The starting design was a 67-residue minibinder that laid two helices against the DNA repair protein RecO from Candidatus Yanofskybacteria. No binding was measured, and every structure and outcome described here is a model's prediction.

Target sequence: MKDIYSIINTMRAFIIKKIPIREYDELVICYTQEDGKQVYQAKSVLRSTSKQASHLDILNLVDFNLVQGNGHPIITSAYCLNAFSKIKSDIKALAVSFFIVELMDKVVMEGERDGSLWDFLSNKLNDINLFANKKDIFWQKEFKKIHAEAVNVLGYGKGLSIEEAVERRFGSLQLIQNVVR

Starting binder: MDDLDEEFERALMEFAARRSRAIQALFNSLWDGDAEDRPREIRRLVKKIRRLNKFFDPVAEVEIAAE

A model of the two together, with the target as the first chain:
Amino acid sequence: MKDIYSIINTMRAFIIKKIPIREYDELVICYTQEDGKQVYQAKSVLRSTSKQASHLDILNLVDFNLVQGNGHPIITSAYCLNAFSKIKSDIKALAVSFFIVELMDKVVMEGERDGSLWDFLSNKLNDINLFANKKDIFWQKEFKKIHAEAVNVLGYGKGLSIEEAVERRFGSLQLIQNVVR
Amino acid sequence: MDDLDEEFERALMEFAARRSRAIQALFNSLWDGDAEDRPREIRRLVKKIRRLNKFFDPVAEVEIAAE
């Protein structure tokens, strides 16, 4: 076990999900570059209305520092490197991005570092952000490519849908059906 | 910074915060609730996000165009 003296780390991660846990705090589920999927605490972020809270929004690529906490490590500072703002302003791009986030939330095991999965997450969110708000994007075709790559990077057999491979329903697939044409 | 610039900055931050909360709620609704309630909640949140993006586009559009 690594000793506790090295717990103050700079960590780079994508924000996957936030769960309120007290009046001002959140659990932050993220996919980190060095340590895979992790759960951290963000203390008092709901008091500081502008700077820390917005840095930790879902989908953001963030650099942050960690310290030892009661159970989960605590995020002490955060700096958003990429907010993917074009995705957030385009409901179709957002729906497709939610598929990726739902994968990370439902399928990826905590603590498993995977450089290929990091590259997939980074590359696809960047691609979706470049496509966002453009009128000539055939989102059905682009999503099929993203879906096939997701099945592959997670190590499932060719030709399976993600729902078949993991035997779970994905709400993002229904959202995509409703907003993507 | 004059009063109009300060009001504009506050409005932009409030818009971003409201959109961020709606986006988070939409994602959470993909998991939560039974099948009967999920489609209605999802439709409601999609409409809210579209409205936030449309109704605040002139403010955000002015900022983006200035870049």

The binder's first helix placed I23, L26, F27 and L30 around the target's F98, with hydrogen bonds on either side, from S20 to target D57 and from W31 to target D105. From the second helix, V46 rested on target I91 and N53 bonded to the backbone of target K88. Each round made replacements in the binder and was compared with the incumbent, the best design up to that point.

The first round, F27->R, exchanged a ring that packed against the target's K17, I58, F98, V101 and E102. The calculation was essentially indifferent, and the incumbent stayed. Arginine still lay against target K17, I58 and F98, but gave up V101 and E102 and brought its positive charge near K17. Its long hydrocarbon stem could probably do some of the ring's work.

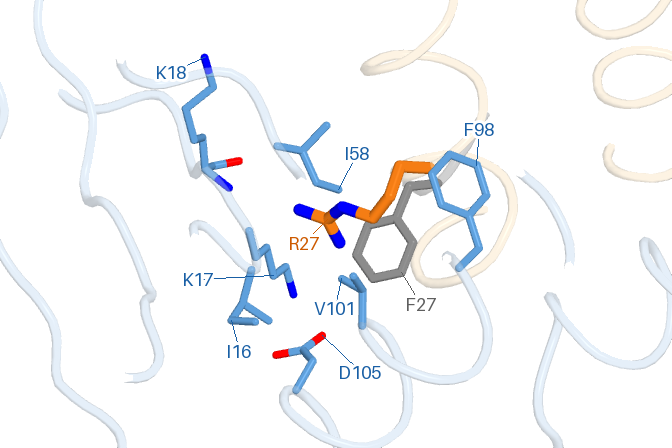
F27->R near target K17, I58 and F98, with the old side chain gray, the new one orange and target residues blue. Dashes in these pictures mark polar contacts in a single prediction; the description keeps to bonds found in a majority of the models.

In R19->M/S20->Q/V46->S, the old residues had touched the target's K88, D57 and I91, respectively. The variant was much less likely to bind, by the model, which could not place it reliably. Disturbing a hydrogen bond and a nonpolar contact together may have loosened both helices.

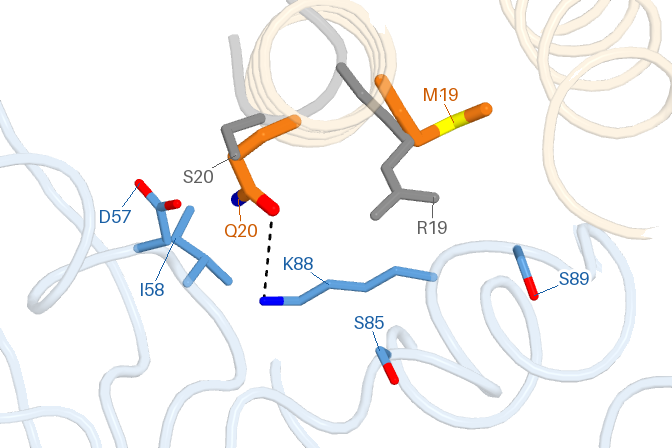
S20->Q and R19->M with target D57, K88 and S89.

Next came R19->L/I23->V/W31->Y/N53->F. R19, I23 and N53 all met target K88, I23 also reached target L94 and F98, and W31 lay against target D105 and K106. The set was strongly disfavored by the calculation, and no dependable pose emerged. Phenylalanine cannot make asparagine's side-chain hydrogen bond, though that was only one possible cost.

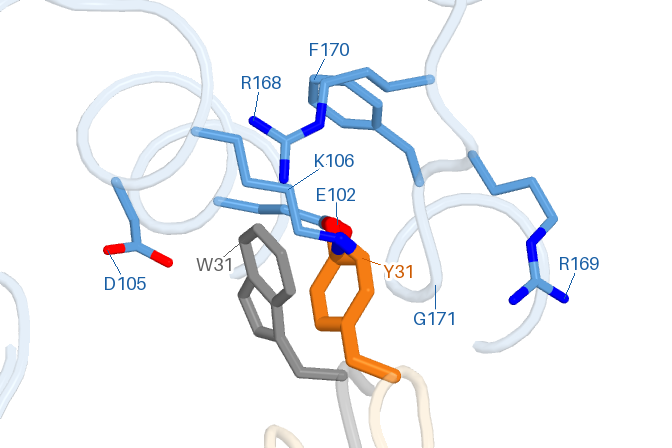
W31->Y with target E102, D105 and K106.

Q24->I/L30->M/I42->Y altered two peripheral residues, Q24 near target K18 and I58 and I42 near target L175, along with L30, which fitted against target F98, G171, S172 and L175. Binding was predicted to weaken sharply, and the binder's position became uncertain. L30 had been the most engaged of the three, making its replacement a plausible but unproven cause.

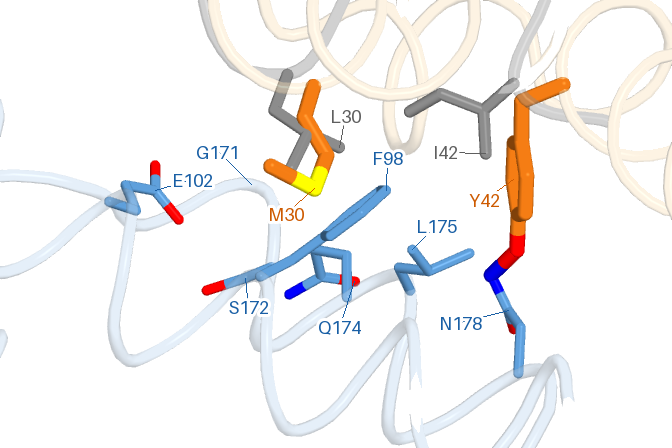
L30->M and I42->Y with target F98, G171, L175 and N178.

S20->M/L26->K/L30->V/V46->E changed the serine bonded to target D57, both leucines on target F98 and the valine on target I91. This was predicted to destabilize the complex severely, leaving no trustworthy arrangement. Two charges had replaced nonpolar contacts, and shielding charges from water without a partner is usually costly.

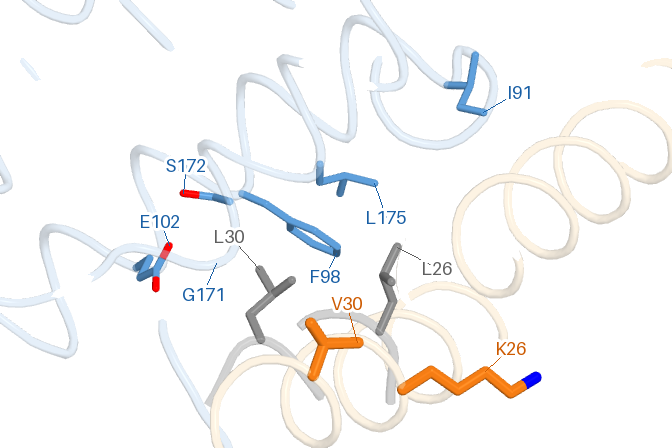
L30->V and L26->K with target I91, F98 and L175.

R19->W/F27->K/R50->E involved the arginine on target K88, the ring beside target F98 and an arginine that grazed target I91 and V179. The calculation disfavored it heavily and settled on no clear pose. Since arginine had been tolerated at 27, a positive charge there seemed an insufficient explanation.

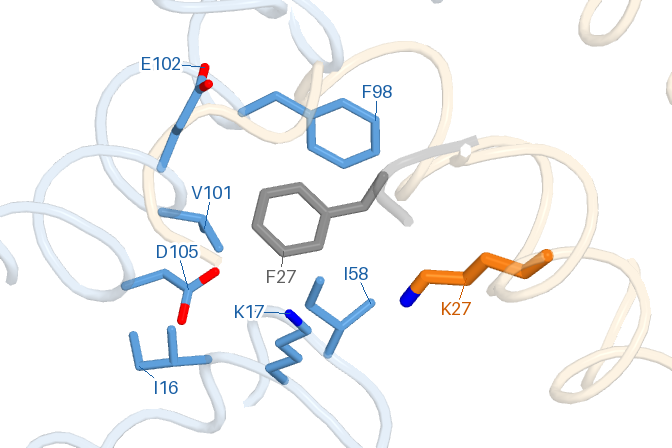
F27->K, laid onto the earlier design's pose, with target K17, I58 and F98.

In I23->V/W31->T/I49->F/N53->E, I23 had packed on target K88, L94 and F98, W31 had bonded to target D105, I49 had skimmed target I91 and L94, and N53 had bonded to the backbone of target K88. The combination was predicted to impair binding. V23 kept the same partners, F49 pressed on target I91 and L94, T31 met target E102, and E53 bonded to the backbone of target I91. However, the binder shifted, drawing V46 off target I91 and L30 off target S172. The new contacts apparently did not make up for those lost.

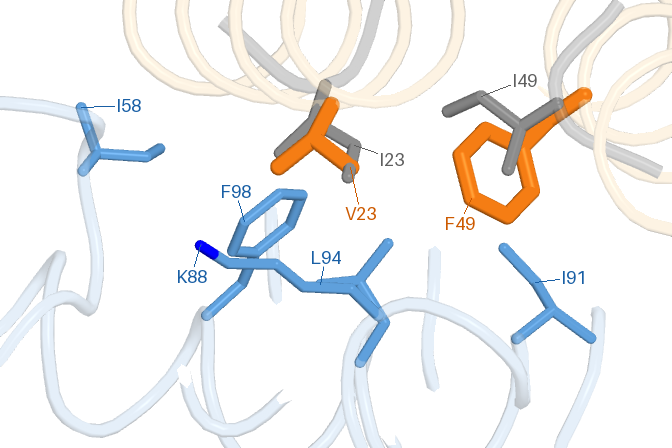
I23->V and I49->F with target K88, I91, L94 and F98.

W31->D removed the indole that hydrogen-bonded to target D105 and lay against target K106. It was predicted to improve binding, and the variant became the incumbent. Aspartate formed a salt bridge with target K106, despite sitting near the acidic E102 and D105. This highly charged patch may have suited a small charged group better than a bulky ring.

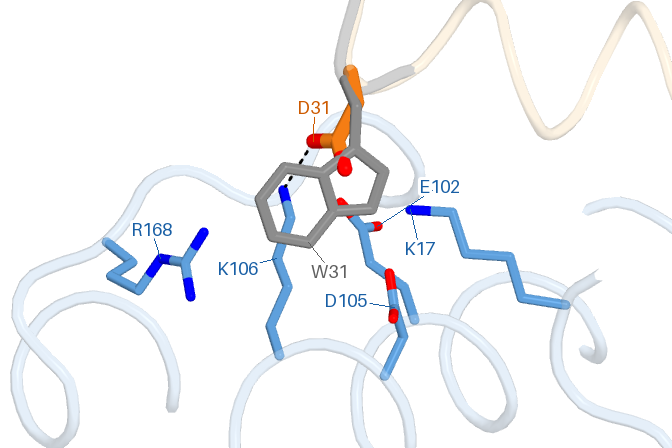
W31->D with target K17, E102, D105 and K106.

V59->I enlarged a second-helix residue that had no lasting contact with the target. Predicted binding was about unchanged, so valine was retained. Isoleucine made no steady contact either, which probably left the extra carbon nothing to contribute.

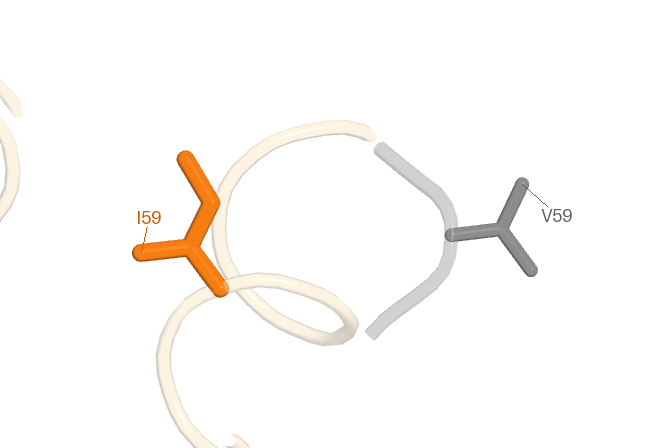
V59->I, with the old binder laid onto the new pose and no target residue near enough to draw.

R19->A/I23->L/R38->V replaced the residue on target K88, the isoleucine against target K88, L94 and F98, and an arginine that now just brushed target Q174. By the model, this variant was far less likely to bind, and its placement was unresolved. Leucine branches differently from isoleucine and may have fitted poorly, but the loss of either arginine could also have mattered.

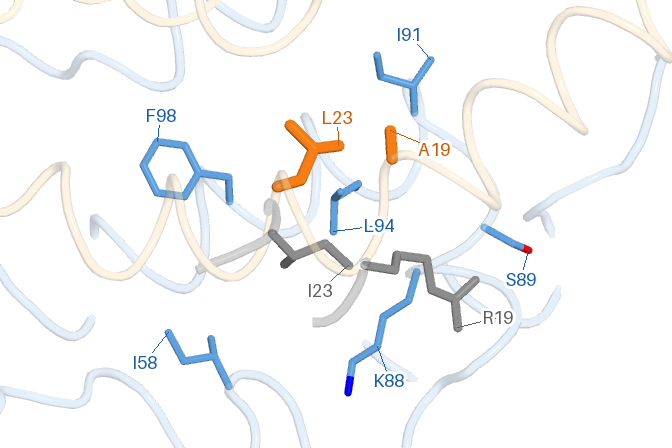
I23->L and R19->A with target K88, L94 and F98.

D32->I/R38->Q/P39->E fell in the connecting loop and early second helix, where only R38 touched the target, lightly, at Q174. The set was predicted to stabilize the complex, and all three replacements were carried forward. The backbone of I32 and the residue Q38 hydrogen-bonded to target R169, while E39 bonded to target Q174 and N178. The binder's I42 also settled against target L175 and N178. Trading a positive charge for a neutral amide near a target arginine may have helped, although no replacement was tested separately.

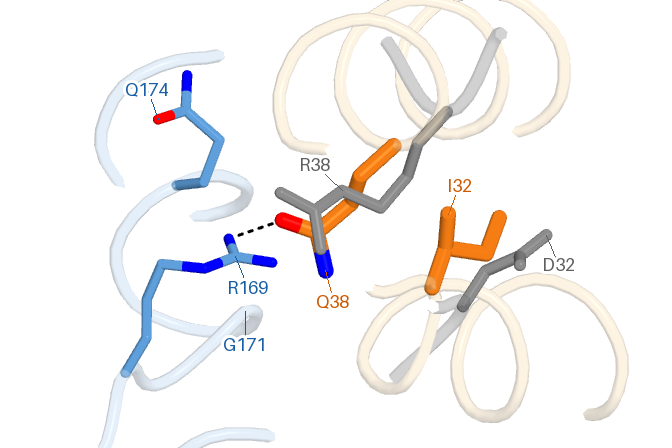
R38->Q and D32->I with target R169, G171 and Q174.

In D3->P/F27->R/I42->F/P58->G, D3 and P58 had no steady target contact, F27 still occupied its site beside target F98, and I42 lay on target Q174, L175 and N178. The calculation favored this variant, which became the incumbent. R27 packed along target K17, I58, F98 and V101, and this time also formed a salt bridge with target D105 and a hydrogen bond to the backbone of target I16. F42 covered target G171 and L175, and positions 3 and 58 stayed out of contact. D31 lost its bridge to target K106, and R19 and L30 eased off target K88 and L175, respectively. The earlier removal of W31 may have freed target D105 for arginine, but the gain could be assigned only to the whole set.

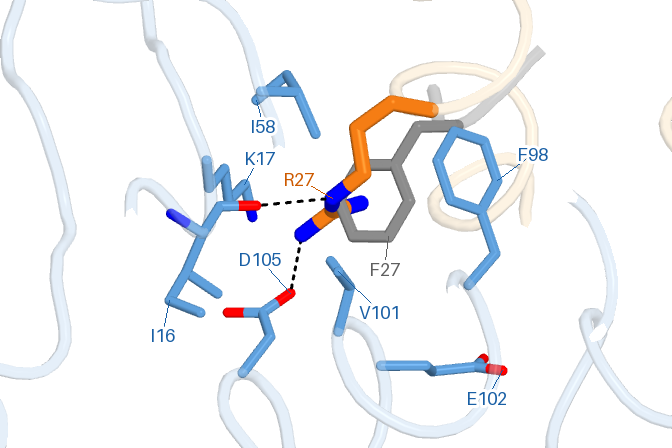
F27->R with target I16, K17, F98 and D105.

R19->W/S20->H/Q24->E/V46->Y changed a now marginal contact with target K88 and S89, the bond to target D57, and packing on target I58 (from Q24) and on target I91 and V179 (from V46). It was predicted to impair binding greatly. W19 took over target D57, H20 bonded to target E26, E24 only skimmed target K18, and Y46 bonded to the backbone of target S89 and D90. The binder moved, pulling I23 from target K88 and L94, and L26 from target L175. The larger side chains probably found their partners at the expense of the central fit.

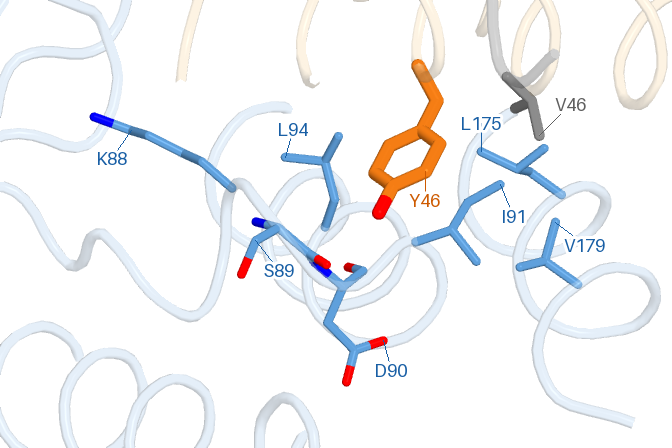
V46->Y with target S89, D90, I91 and L94.

R19->N/S20->N/Q24->W acted on the first-helix face that brushed target K88, bonded to target D57 and leaned on target I58. A large weakening of binding was predicted, with no credible pose. Bigger residues at 20 and 24 may have crowded this edge.

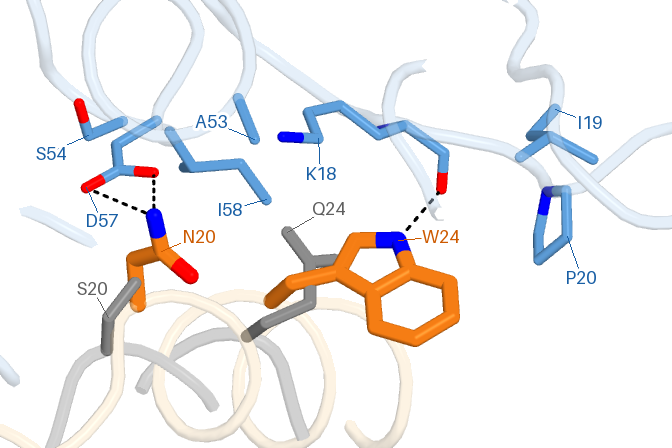
Q24->W and S20->N with target K18, D57 and I58.

S20->G/N28->L/A35->L removed the hydroxyl bonded to target D57 and changed residues that scarcely reached target K18 and R169, respectively. The calculation disfavored the set. G20 kept only a faint contact with target D57, L28 remained marginal, and L35 packed on target Q174 and L175. The binder shifted, and although R19 gained bonds to target K88 and S89, Q24 left target I58, Q38 left target R169 and F42 left target G171. Either the missing hydroxyl or the added bulk could have caused the movement.

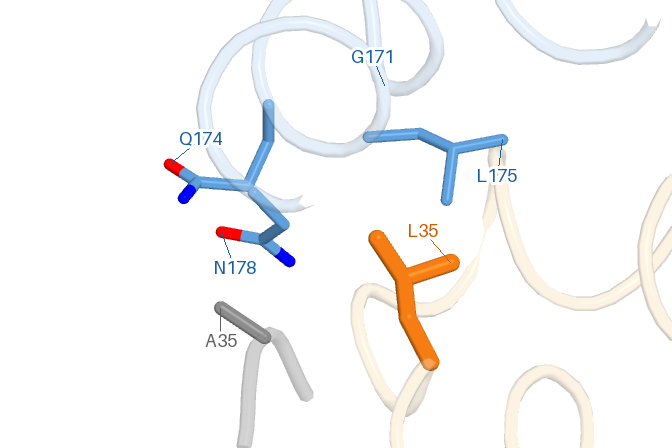
A35->L, with the old binder laid onto the new pose, beside target Q174 and L175.

L26->S/L30->M/A35->P/F42->M replaced the three residues that together covered target F98, G171, S172 and L175, plus the alanine near target R169. The complex was predicted to be greatly destabilized, and no pose could be trusted. Serine offers little nonpolar surface and proline can disrupt a helix, so both packing and fold may have suffered.

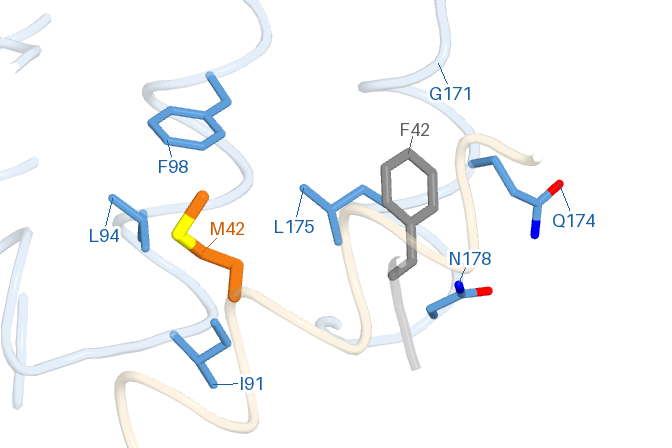
F42->M, laid onto the earlier design's pose, with target F98, G171 and L175.

Q24->K put a charge where glutamine had rested on target I58. The replacement was predicted to weaken binding, and glutamine was kept. Lysine formed a salt bridge with target E26, but the binder shifted. I23 lost target L94, L26 exchanged target L175 for L94, and R27 lost its bond to the backbone of target I16. The peripheral ion pair seems to have been worth less than the fit it disturbed.

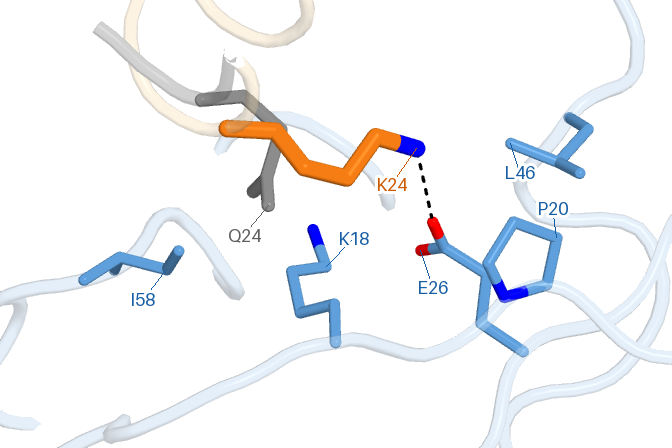
Q24->K with target K18, E26 and I58.

The best design overall carried D3->P/F27->R/W31->D/D32->I/R38->Q/P39->E/I42->F/P58->G. It was much more likely to bind than the starting design, by the model, and its interface was predicted with confidence.

Final binder: MDPLDEEFERALMEFAARRSRAIQALRNSLDIGDAEDQEREFRRLVKKIRRLNKFFDGVAEVEIAAE

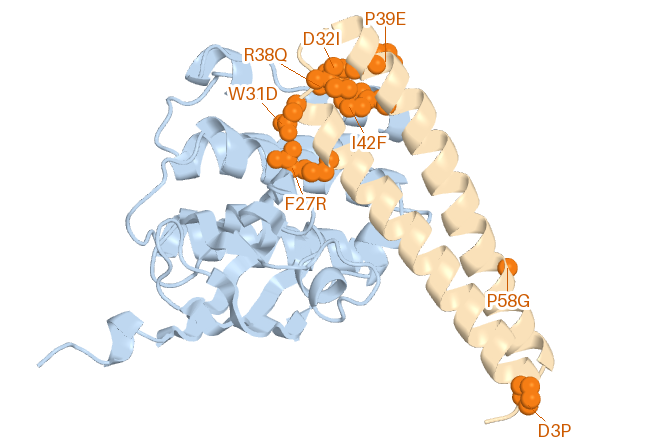
The final complex, with the target pale blue, the binder pale orange and side chains that differ from the start as orange spheres.

Against this target, the predictions favored a nonpolar core: binder I23, L26, L30 and F42 over target L94, F98 and L175, and a compact V46, flanked by I49 and R50, on target I91. Around it they favored well-placed polar groups, with S20 bonded to target D57, a neutral Q24 on target I58, Q38 and E39 facing target R169 and N178, and N53 at the backbone of target S89. Position 27 accepted either a ring or an arginine, whose stem could pack while its tip reached target D105. Position 31 preferred aspartate to tryptophan, and in the final model paired with target K17.

The predictions disfavored sets that put charged or small polar residues in the core, or that replaced R19, S20, I23 or L30, although none of those positions was changed alone. They also argued against new salt bridges or bulky contacts at the rim that drew the helices away from their central fit.